The binder covers a surface made mostly of loops, with a short helix along one side, on a DUF192 domain-containing protein from a Gemmatimonadota bacterium. All structures and outcomes here come from computational prediction and may differ from real binding.

The target sequence: MKIVHWPFTIILAIGSVLGTARDSRFVAQSSLTQVGTALVILDNDTITAEVAATSEERSKGLMDREEVPDGTGMLFTFEREAMRTFWMQDTLVDLDIAFLDASMTIIDIQEMESGSSQIYESSGPAKFALEVPKGWFAEHHIMIGSRAKIVFL

The starting design, a helical minibinder of 85 residues: MSKEEKFQKEQLELIEEVEERFPNNLGAQRFAKMMTKKVKEGAKFENVRKLHKGMIEETDNPELKELVEKMLKFVKKNKEFFKSD

Folding the sequences together gives this model.
């Protein structure tokens, strides 16, 4: 059973996804065309978010990031509302996640522990998910029912 | 081999199939890694069900979707071998 002997070394697949032989210049251009940026405005506060819109981008998420600066995060976008499932495998920082419906209203907020094997399922159908550093929603008084404005850059 | 051991063996074989057939699919590799961990831990049925449903909803690869749907069907038929919800 190769699975038992290779639990974390198989992260070598990161090279095949991003092409580890690629120069920083090419990776930067691919990031701009594949991973956009959005401003997620909640009341008077803003998250500058990387956008994960494709299945591949969403699968990567914030994996292997050693830090997520305050005021930044990741916005997951989906084509339709559905129950959403997140996990923190290979995610090195604690995050909070908000699930938003098609009206950009927060329907659920959960705390996610770095490296947890827990499965985090949205409480209802979501079209967006926003990951932020742990504590950001609480610190800025963002609650279930808060409505976001999303400005894709 | 007990029914539980046979179930576990067949489950691991299906997980290995995901890894072998989709070596360059990051989502598939992460799913397989998490499922291997759940098998070792003796997870609750609901956690395993959610993981499969999440992968089915997320993937845009029809072959991967079909395989994970097969795996979910297998897990549902063998619910008795999981920890209580």
């Amino acid at each position: 059973m190769k699975i038992v002997h290779w639990p974390f070394t198989i992260i070598l697949a990161i090279g095949s996804v991003l092409g580890t032989a690629r120069d920083s210049r090419f990776v930067a251009q691919s990031s701009l065309t594949q991973v956009g940026t959005a401003l997620v405005i909640l009341d008077n506060d803003t998250i500058t978010a990387e956008v994960a819109a494709t299945s591949e981008e969403r699968s990567k998420g914030l994996m292997d990031r050693e830090e997520v600066p305050d005021g930044t995060g990741m916005l997951f976008t989906f084509e339709r509302e559905a129950m959403r499932t997140f996990w923190m495998q290979d995610t090195l920082v604690d995050l909070d996640i908000a699930f938003l419906d098609a009206s950009m209203t927060i329907i659920d907020i959960q705390e996610m522990e770095s490296g947890s094997s827990q499965i985090y399922e949205s409480s209802g159908p979501a079209k967006f998910a926003l990951e932020v550093p742990k504590g950001w929603f609480a610190e800025h008084h963002i609650m279930i029912g808060s409505r976001a404005k999303i400005v894709f850059l | 081999m007990s029914k539980e051991e046979k179930f576990q063996k067949e489950q691991l074989e299906l997980i290995e199939e995901v890894e072998e057939r989709f070596p360059n699919n990051l989502g598939a590799q992460r799913f397989a890694k998490m499922m291997t961990k759940k098998v070792k831990e003796g997870a609750k049925f609901e956690n395993v069900r959610k993981l499969h449903k999440g992968m089915i909803e997320e993937t845009d690869n029809p072959e991967l979707k079909e395989l994970v749907e097969k795996m979910l069907k297998f897990v549902k038929k063998n619910k008795e071998f999981f920890k209580s919800d």

The binder's second and third helices face target residues S55 to M63, R80 to D90, and S117 to E121. Each candidate is made from, and compared with, the working design, meaning the best so far. Changes always refer to binder residues.

After E19Q+E58G, does predicted binding go down? Yes, it does, and the candidate has no reliable placement on the target. Binder E19, in the first helix, has no steady target contact, but E58, in the third, hydrogen-bonds to target S55 and forms a salt bridge with target R58. Glycine can make neither side-chain bond and tends to loosen helices. That is a plausible cause, though the two changes are not tested separately.

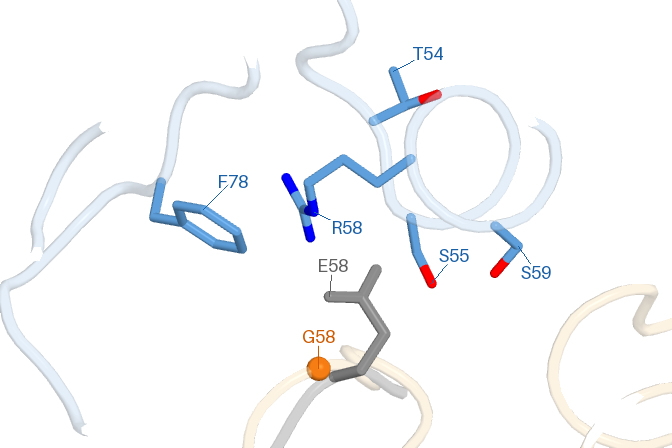
E58G near target S55, R58 and F78, with the old side chain in gray, the new in orange and target residues in blue. Here and below, any dashes link polar atoms that lie close in one sampled model; the discussion ignores those that don't recur across predictions.

Is E19D+D60S a predicted gain, loss or wash? A large loss, with no dependable binding arrangement. Binder E19 makes no steady contact, and D60, in a loop, only grazes target S55. The contacts do not explain the drop.

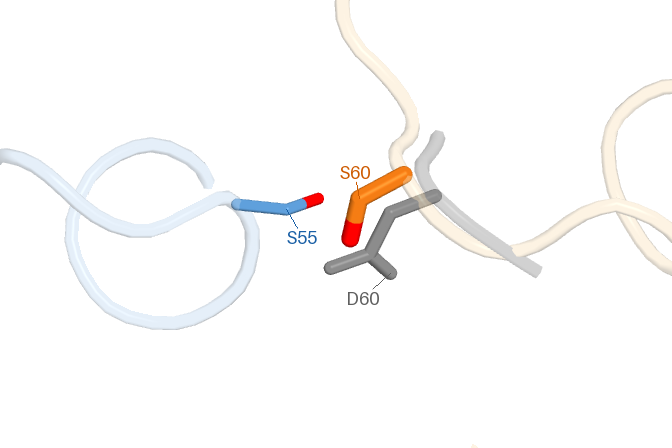
D60S near target S55, with the candidate laid onto the working design's pose.

Does N47D hurt predicted binding? No, it is essentially unchanged. In the binder's third helix, asparagine and aspartate both just brush target I119. They are nearly the same shape, and the added charge seems to matter little here. The working design stays as it is.

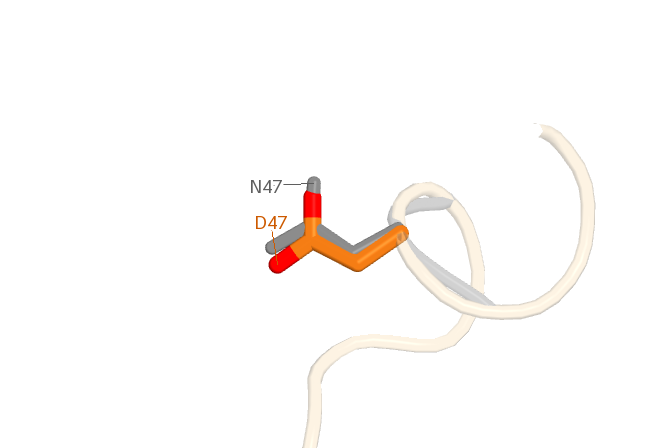
N47D, with no target residue close enough to be drawn.

If the working design acquires M34Q, which way is binding expected to move? Sharply downward. Binder M34, in the second helix, rests against target W87, Q89 and S117, whereas the glutamine candidate finds no convincing fit. Glutamine has a similar reach but a polar tip, which probably suits the tryptophan ring less well than methionine does.

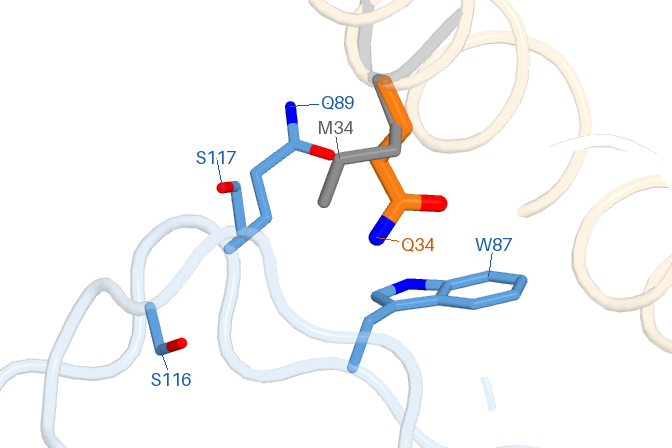
M34Q near target W87, Q89 and S117, with the candidate laid onto the working design's pose.

Does E16D+L26W improve predicted binding, or is it a liability? It is a liability, and the binder's placement becomes uncertain. Binder E16 has no steady target contact, while L26, in the second helix, nestles against target S59, K60 and M63. Tryptophan may be too bulky there, although aspartate could also weaken the first helix.

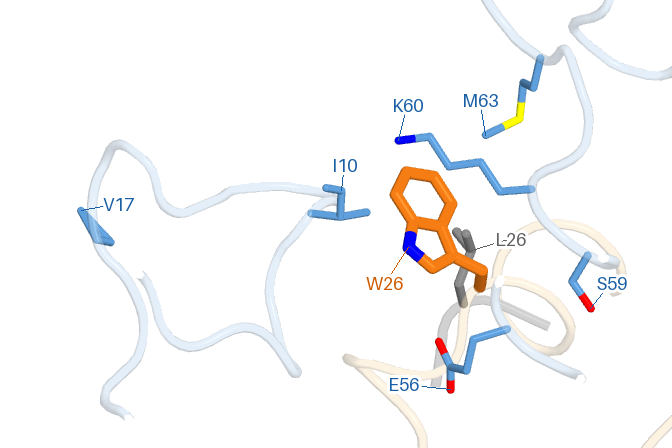
L26W near target S59, K60 and M63.

With M34Y+T36F, does modelled binding fall? Yes, steeply, and no trustworthy arrangement emerges. Tyrosine puts a rigid ring and a hydroxyl where the binder's flexible M34 meets target W87, Q89 and S117. That may fit poorly, but the phenylalanine replacing T36, which has no steady target contact, could also contribute.

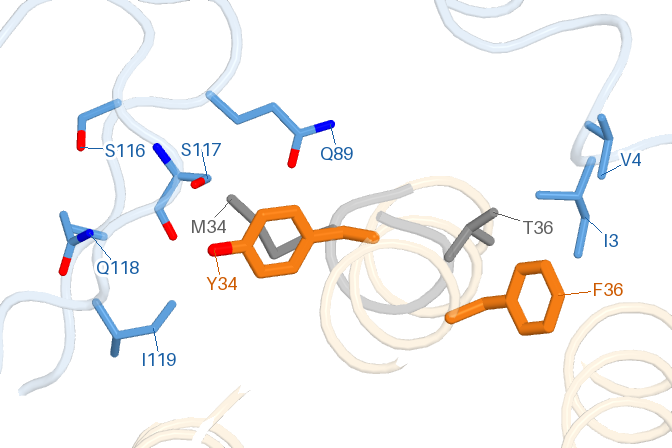
M34Y+T36F near target Q89, S117 and I119, with the candidate laid onto the working design's pose.

What is the forecast for L12M: gain, loss or wash? A heavy loss, leaving the binder without a well-defined position. Binder L12 lies in the first helix and has no steady contact with the target, so the interface offers no explanation. An effect on the binder's own packing is possible.

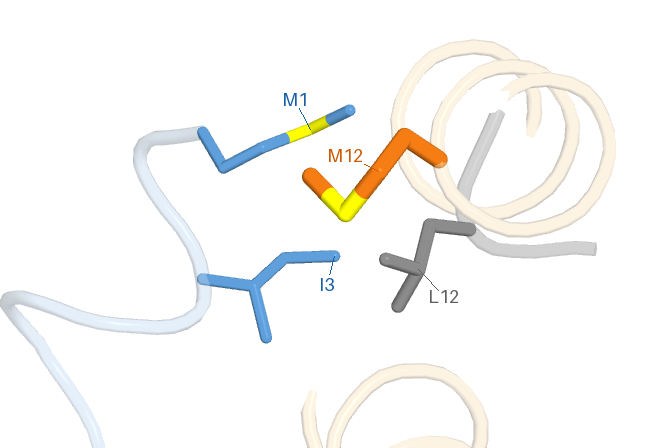
L12M near target M1 and I3, with the candidate laid onto the working design's pose.

Is R30Q+L51F expected to hurt binding? Yes, it is, and the modelled complex is no longer reliable. Binder R30 reaches from the second helix to hydrogen-bond with the backbone of target S59 and Q89, while lying against M63 and W87. Binder L51, in the third helix, contacts target W87 and I119. Glutamine may be too short to span arginine's partners, and phenylalanine may crowd leucine's place. Either could account for the decline.

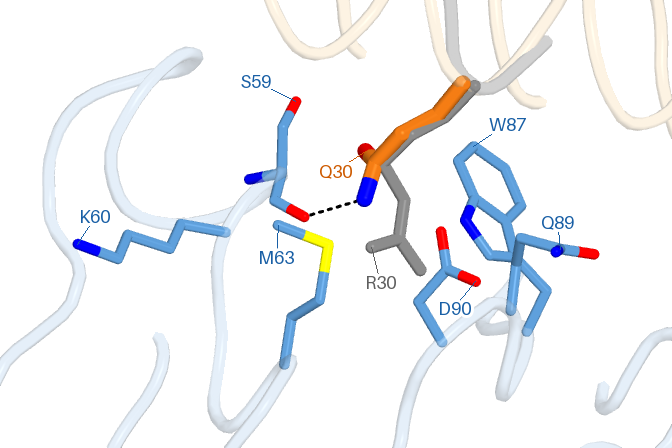
R30Q near target S59, M63, W87 and Q89.

Suppose the working design takes on E16A+L51E: where does predicted binding go? Far down, with no credible fit to the target. Binder E16 has no steady target contact to lose. Glutamate at 51, however, puts a charge where leucine meets the hydrophobic target residues W87 and I119. Burying a charge is costly, making this the likelier culprit of the pair.

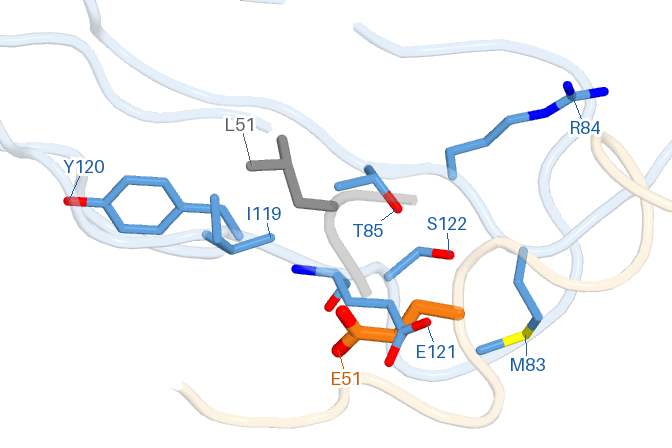
L51E near target T85, I119 and E121, with the candidate laid onto the working design's pose.

Is K38F a predicted improvement or a liability? It is a large improvement. In the binder's second helix, lysine hydrogen-bonds to the backbone of target S117, whereas phenylalanine settles against target I119. The binder shifts: its M34 and K37 stop packing against target S117, while its N47 now presses on target I119 and hydrogen-bonds to that residue's backbone. Covering the isoleucine with a nonpolar ring, together with these new contacts, probably outweighs what is given up. K38F joins the working design.

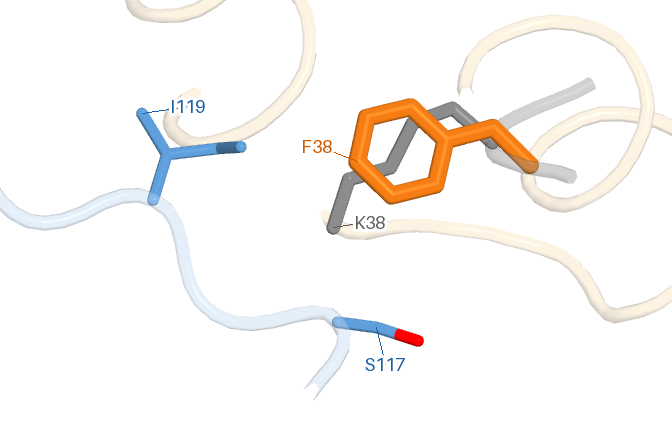
K38F near target S117 and I119.

Once E58K is introduced, does computed binding decrease? Yes, by a wide margin. The binder's glutamate bonds with target S55 and R58. Lysine instead hydrogen-bonds to the backbone of target T85 and lies against W87, and the binder shifts so that its L26 gains contact with target M63. These new contacts apparently cannot make up for losing the salt bridge and bringing a positive charge near the arginine.

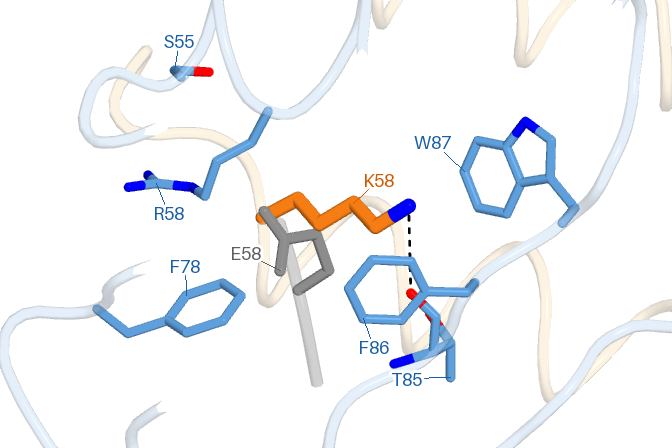
E58K near target S55, R58, T85 and W87.

Does E57V+E66K come out as a gain, loss or wash in the prediction? A gain. Binder E57, in the third helix, forms salt bridges with target R80 and R84 and touches A82, while valine only skims these residues and M83. Position 66, in the binder's fourth helix, has no steady target contact before or after. The contacts do not explain the gain, and neither change can be credited alone, but those salt bridges appear dispensable. Both changes enter the working design.

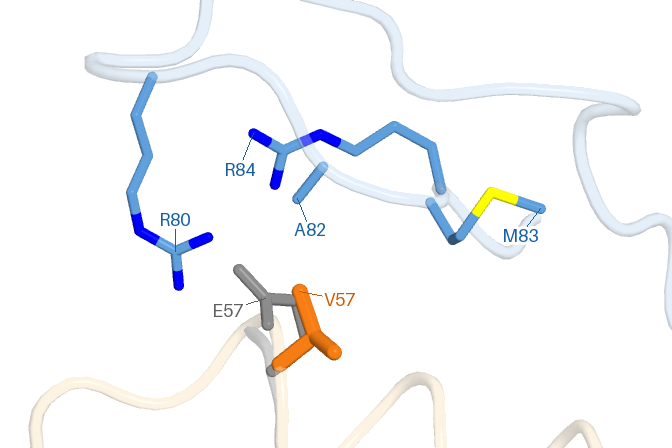
E57V near target R80, A82, M83 and R84.

Would K37F+F38I harm modelled binding? Yes, severely. In the current working design, K37 hydrogen-bonds to target S117, and F38 lies against target S117 and I119. Phenylalanine at 37 still touches the serine but has no side-chain donor, while isoleucine at 38 hardly reaches the serine and loses the I119 contact. Being hydrophobic may not be enough at 38 without the ring's reach, though the lost hydrogen bond could matter too.

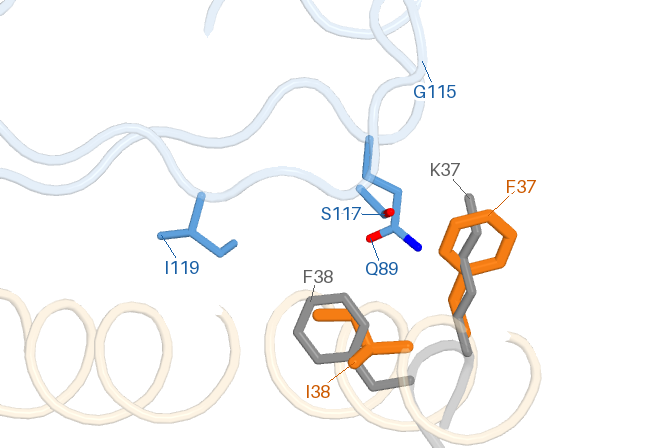
K37F+F38I near target S117 and I119.

If N25D+N47D is added, which direction does predicted binding take? Neither; it stays about flat. Binder position 25, in a loop, has no steady target contact with either side chain. Aspartate at 47 keeps both asparagine's packing against target I119 and its hydrogen bond to that backbone, plausibly because each offers a side-chain oxygen at the same reach. The changes are not carried forward.

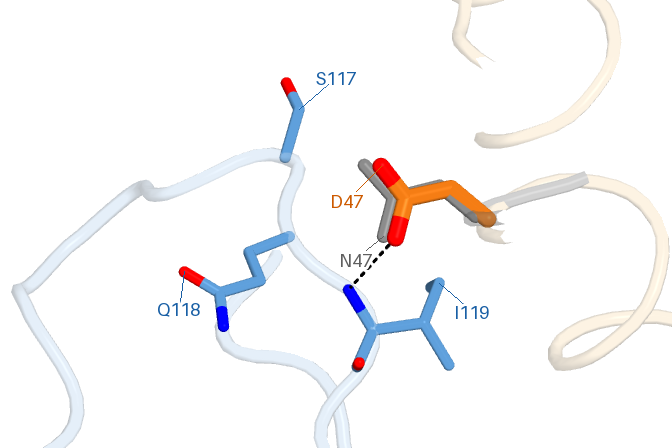
N47D near target S117, Q118 and I119.

Should F38Y+K50F be expected to improve binding, or to be a liability? A serious liability, with the binder's placement left in doubt. Tyrosine adds a polar hydroxyl to the ring that covers target S117 and I119. Binder K50, in the third helix, lies against target I119 and E121, and phenylalanine removes its flexibility and its positive charge beside that acid. Either change, or both, could be responsible.

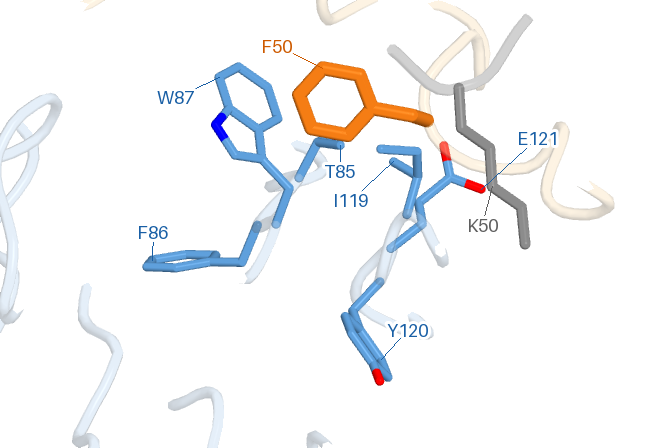
K50F near target W87, I119 and E121, with the candidate laid onto the working design's pose.

Following N47W, does predicted binding drop? Yes, a long way, and no convincing complex remains. Binder N47 fits against target I119 and bonds to its backbone. Since the similarly sized aspartate is tolerated, tryptophan probably takes up too much room, besides lacking the side-chain oxygen that the other two share.

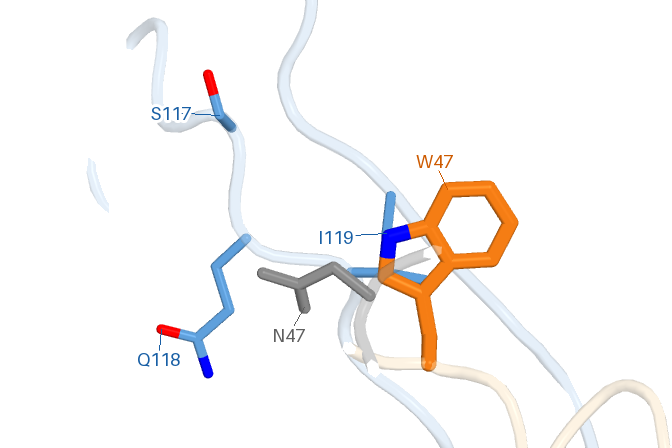
N47W near target S117, Q118 and I119, with the candidate laid onto the working design's pose.

Is the computed effect of G54R a gain, loss or wash? A major loss, with no dependable placement. Binder G54, in the third helix, makes only glancing contact with target T85. Its lack of a side chain may be what lets the helix approach closely, leaving no space for a long, charged arginine.

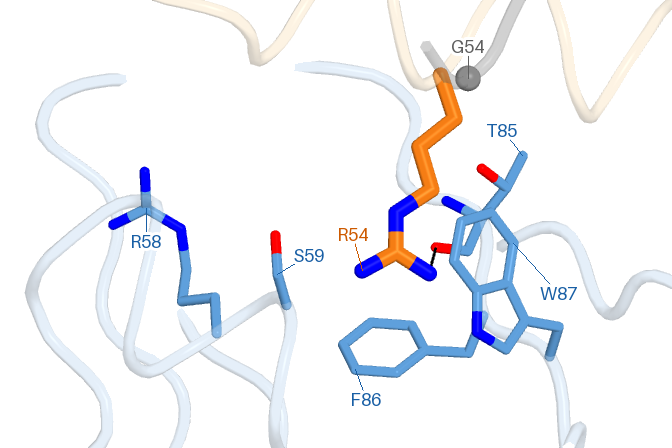
G54R near target R58, T85 and W87.

Does L26Q+M34Q damage predicted binding? Yes, greatly. Binder position 26 keeps its contact with target S59 but loses K60, and position 34 keeps target W87 but loses Q89. Farther along the helix, binder K37 and F38 lose their hydrogen bond and packing, respectively, with target S117. Two polar replacements seem to loosen the second helix's hold. This agrees with the earlier result for M34Q alone, but leaves the share of L26Q unknown.

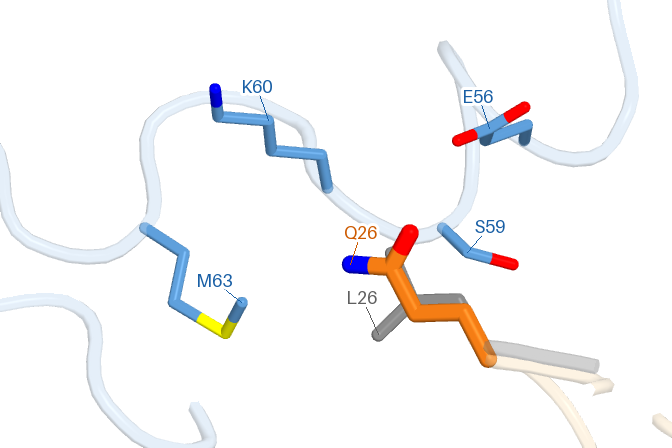
L26Q near target S59, K60 and M63.

Were the working design to gain N47D+D60E, how would modelled binding move? Hardly at all. Aspartate at binder position 47 again preserves the packing and backbone hydrogen bond with target I119. Binder D60 has no steady target contact, and the longer glutamate brings its charge near target E79, a possible repulsion with no clear net cost. Neither change is kept.

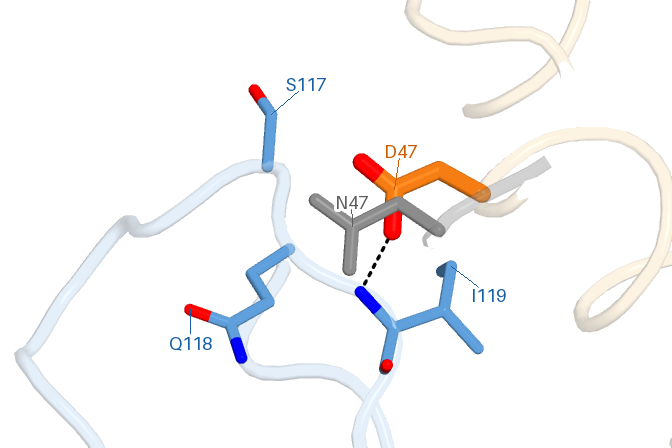
N47D near target S117, Q118 and I119.

The best design overall carries K38F+E57V+E66K. It is predicted to bind far better than the starting design, and its interface is modelled with confidence.

Its sequence: MSKEEKFQKEQLELIEEVEERFPNNLGAQRFAKMMTKFVKEGAKFENVRKLHKGMIVETDNPELKKLVEKMLKFVKKNKEFFKSD

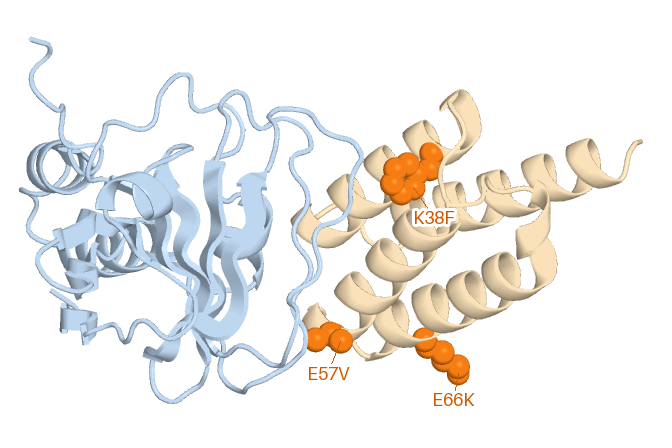
The whole final complex, with the target in pale blue, the binder in pale orange and the side chains that differ from the start as orange spheres.

For this target, the predictions favor nonpolar cover for its W87 and I119, supplied by the binder's M34, L51 and especially F38. Around that center they favor a compact hydrogen-bonding residue at binder position 47, either asparagine or aspartate, an acid at 58 facing target R58, and room left by glycine at 54.

The favored design also retains binder L26 against the target's short helix, R30 bonded to the backbone of target S59 and Q89, K37 bonded to target S117, and K50 beside target I119 and E121. These positions are changed only in pairs, so their individual worth is less certain. The salt bridge from binder K33 to target D90 is present but untested, while those from position 57 appear unnecessary.

The predictions argue against bulky side chains at binder positions 47 and 54, a positive charge at 58, glutamine at 34 and, more tentatively, a charge at 51. They also favor keeping L12, since even a mild change at a position with no steady target contact can be costly.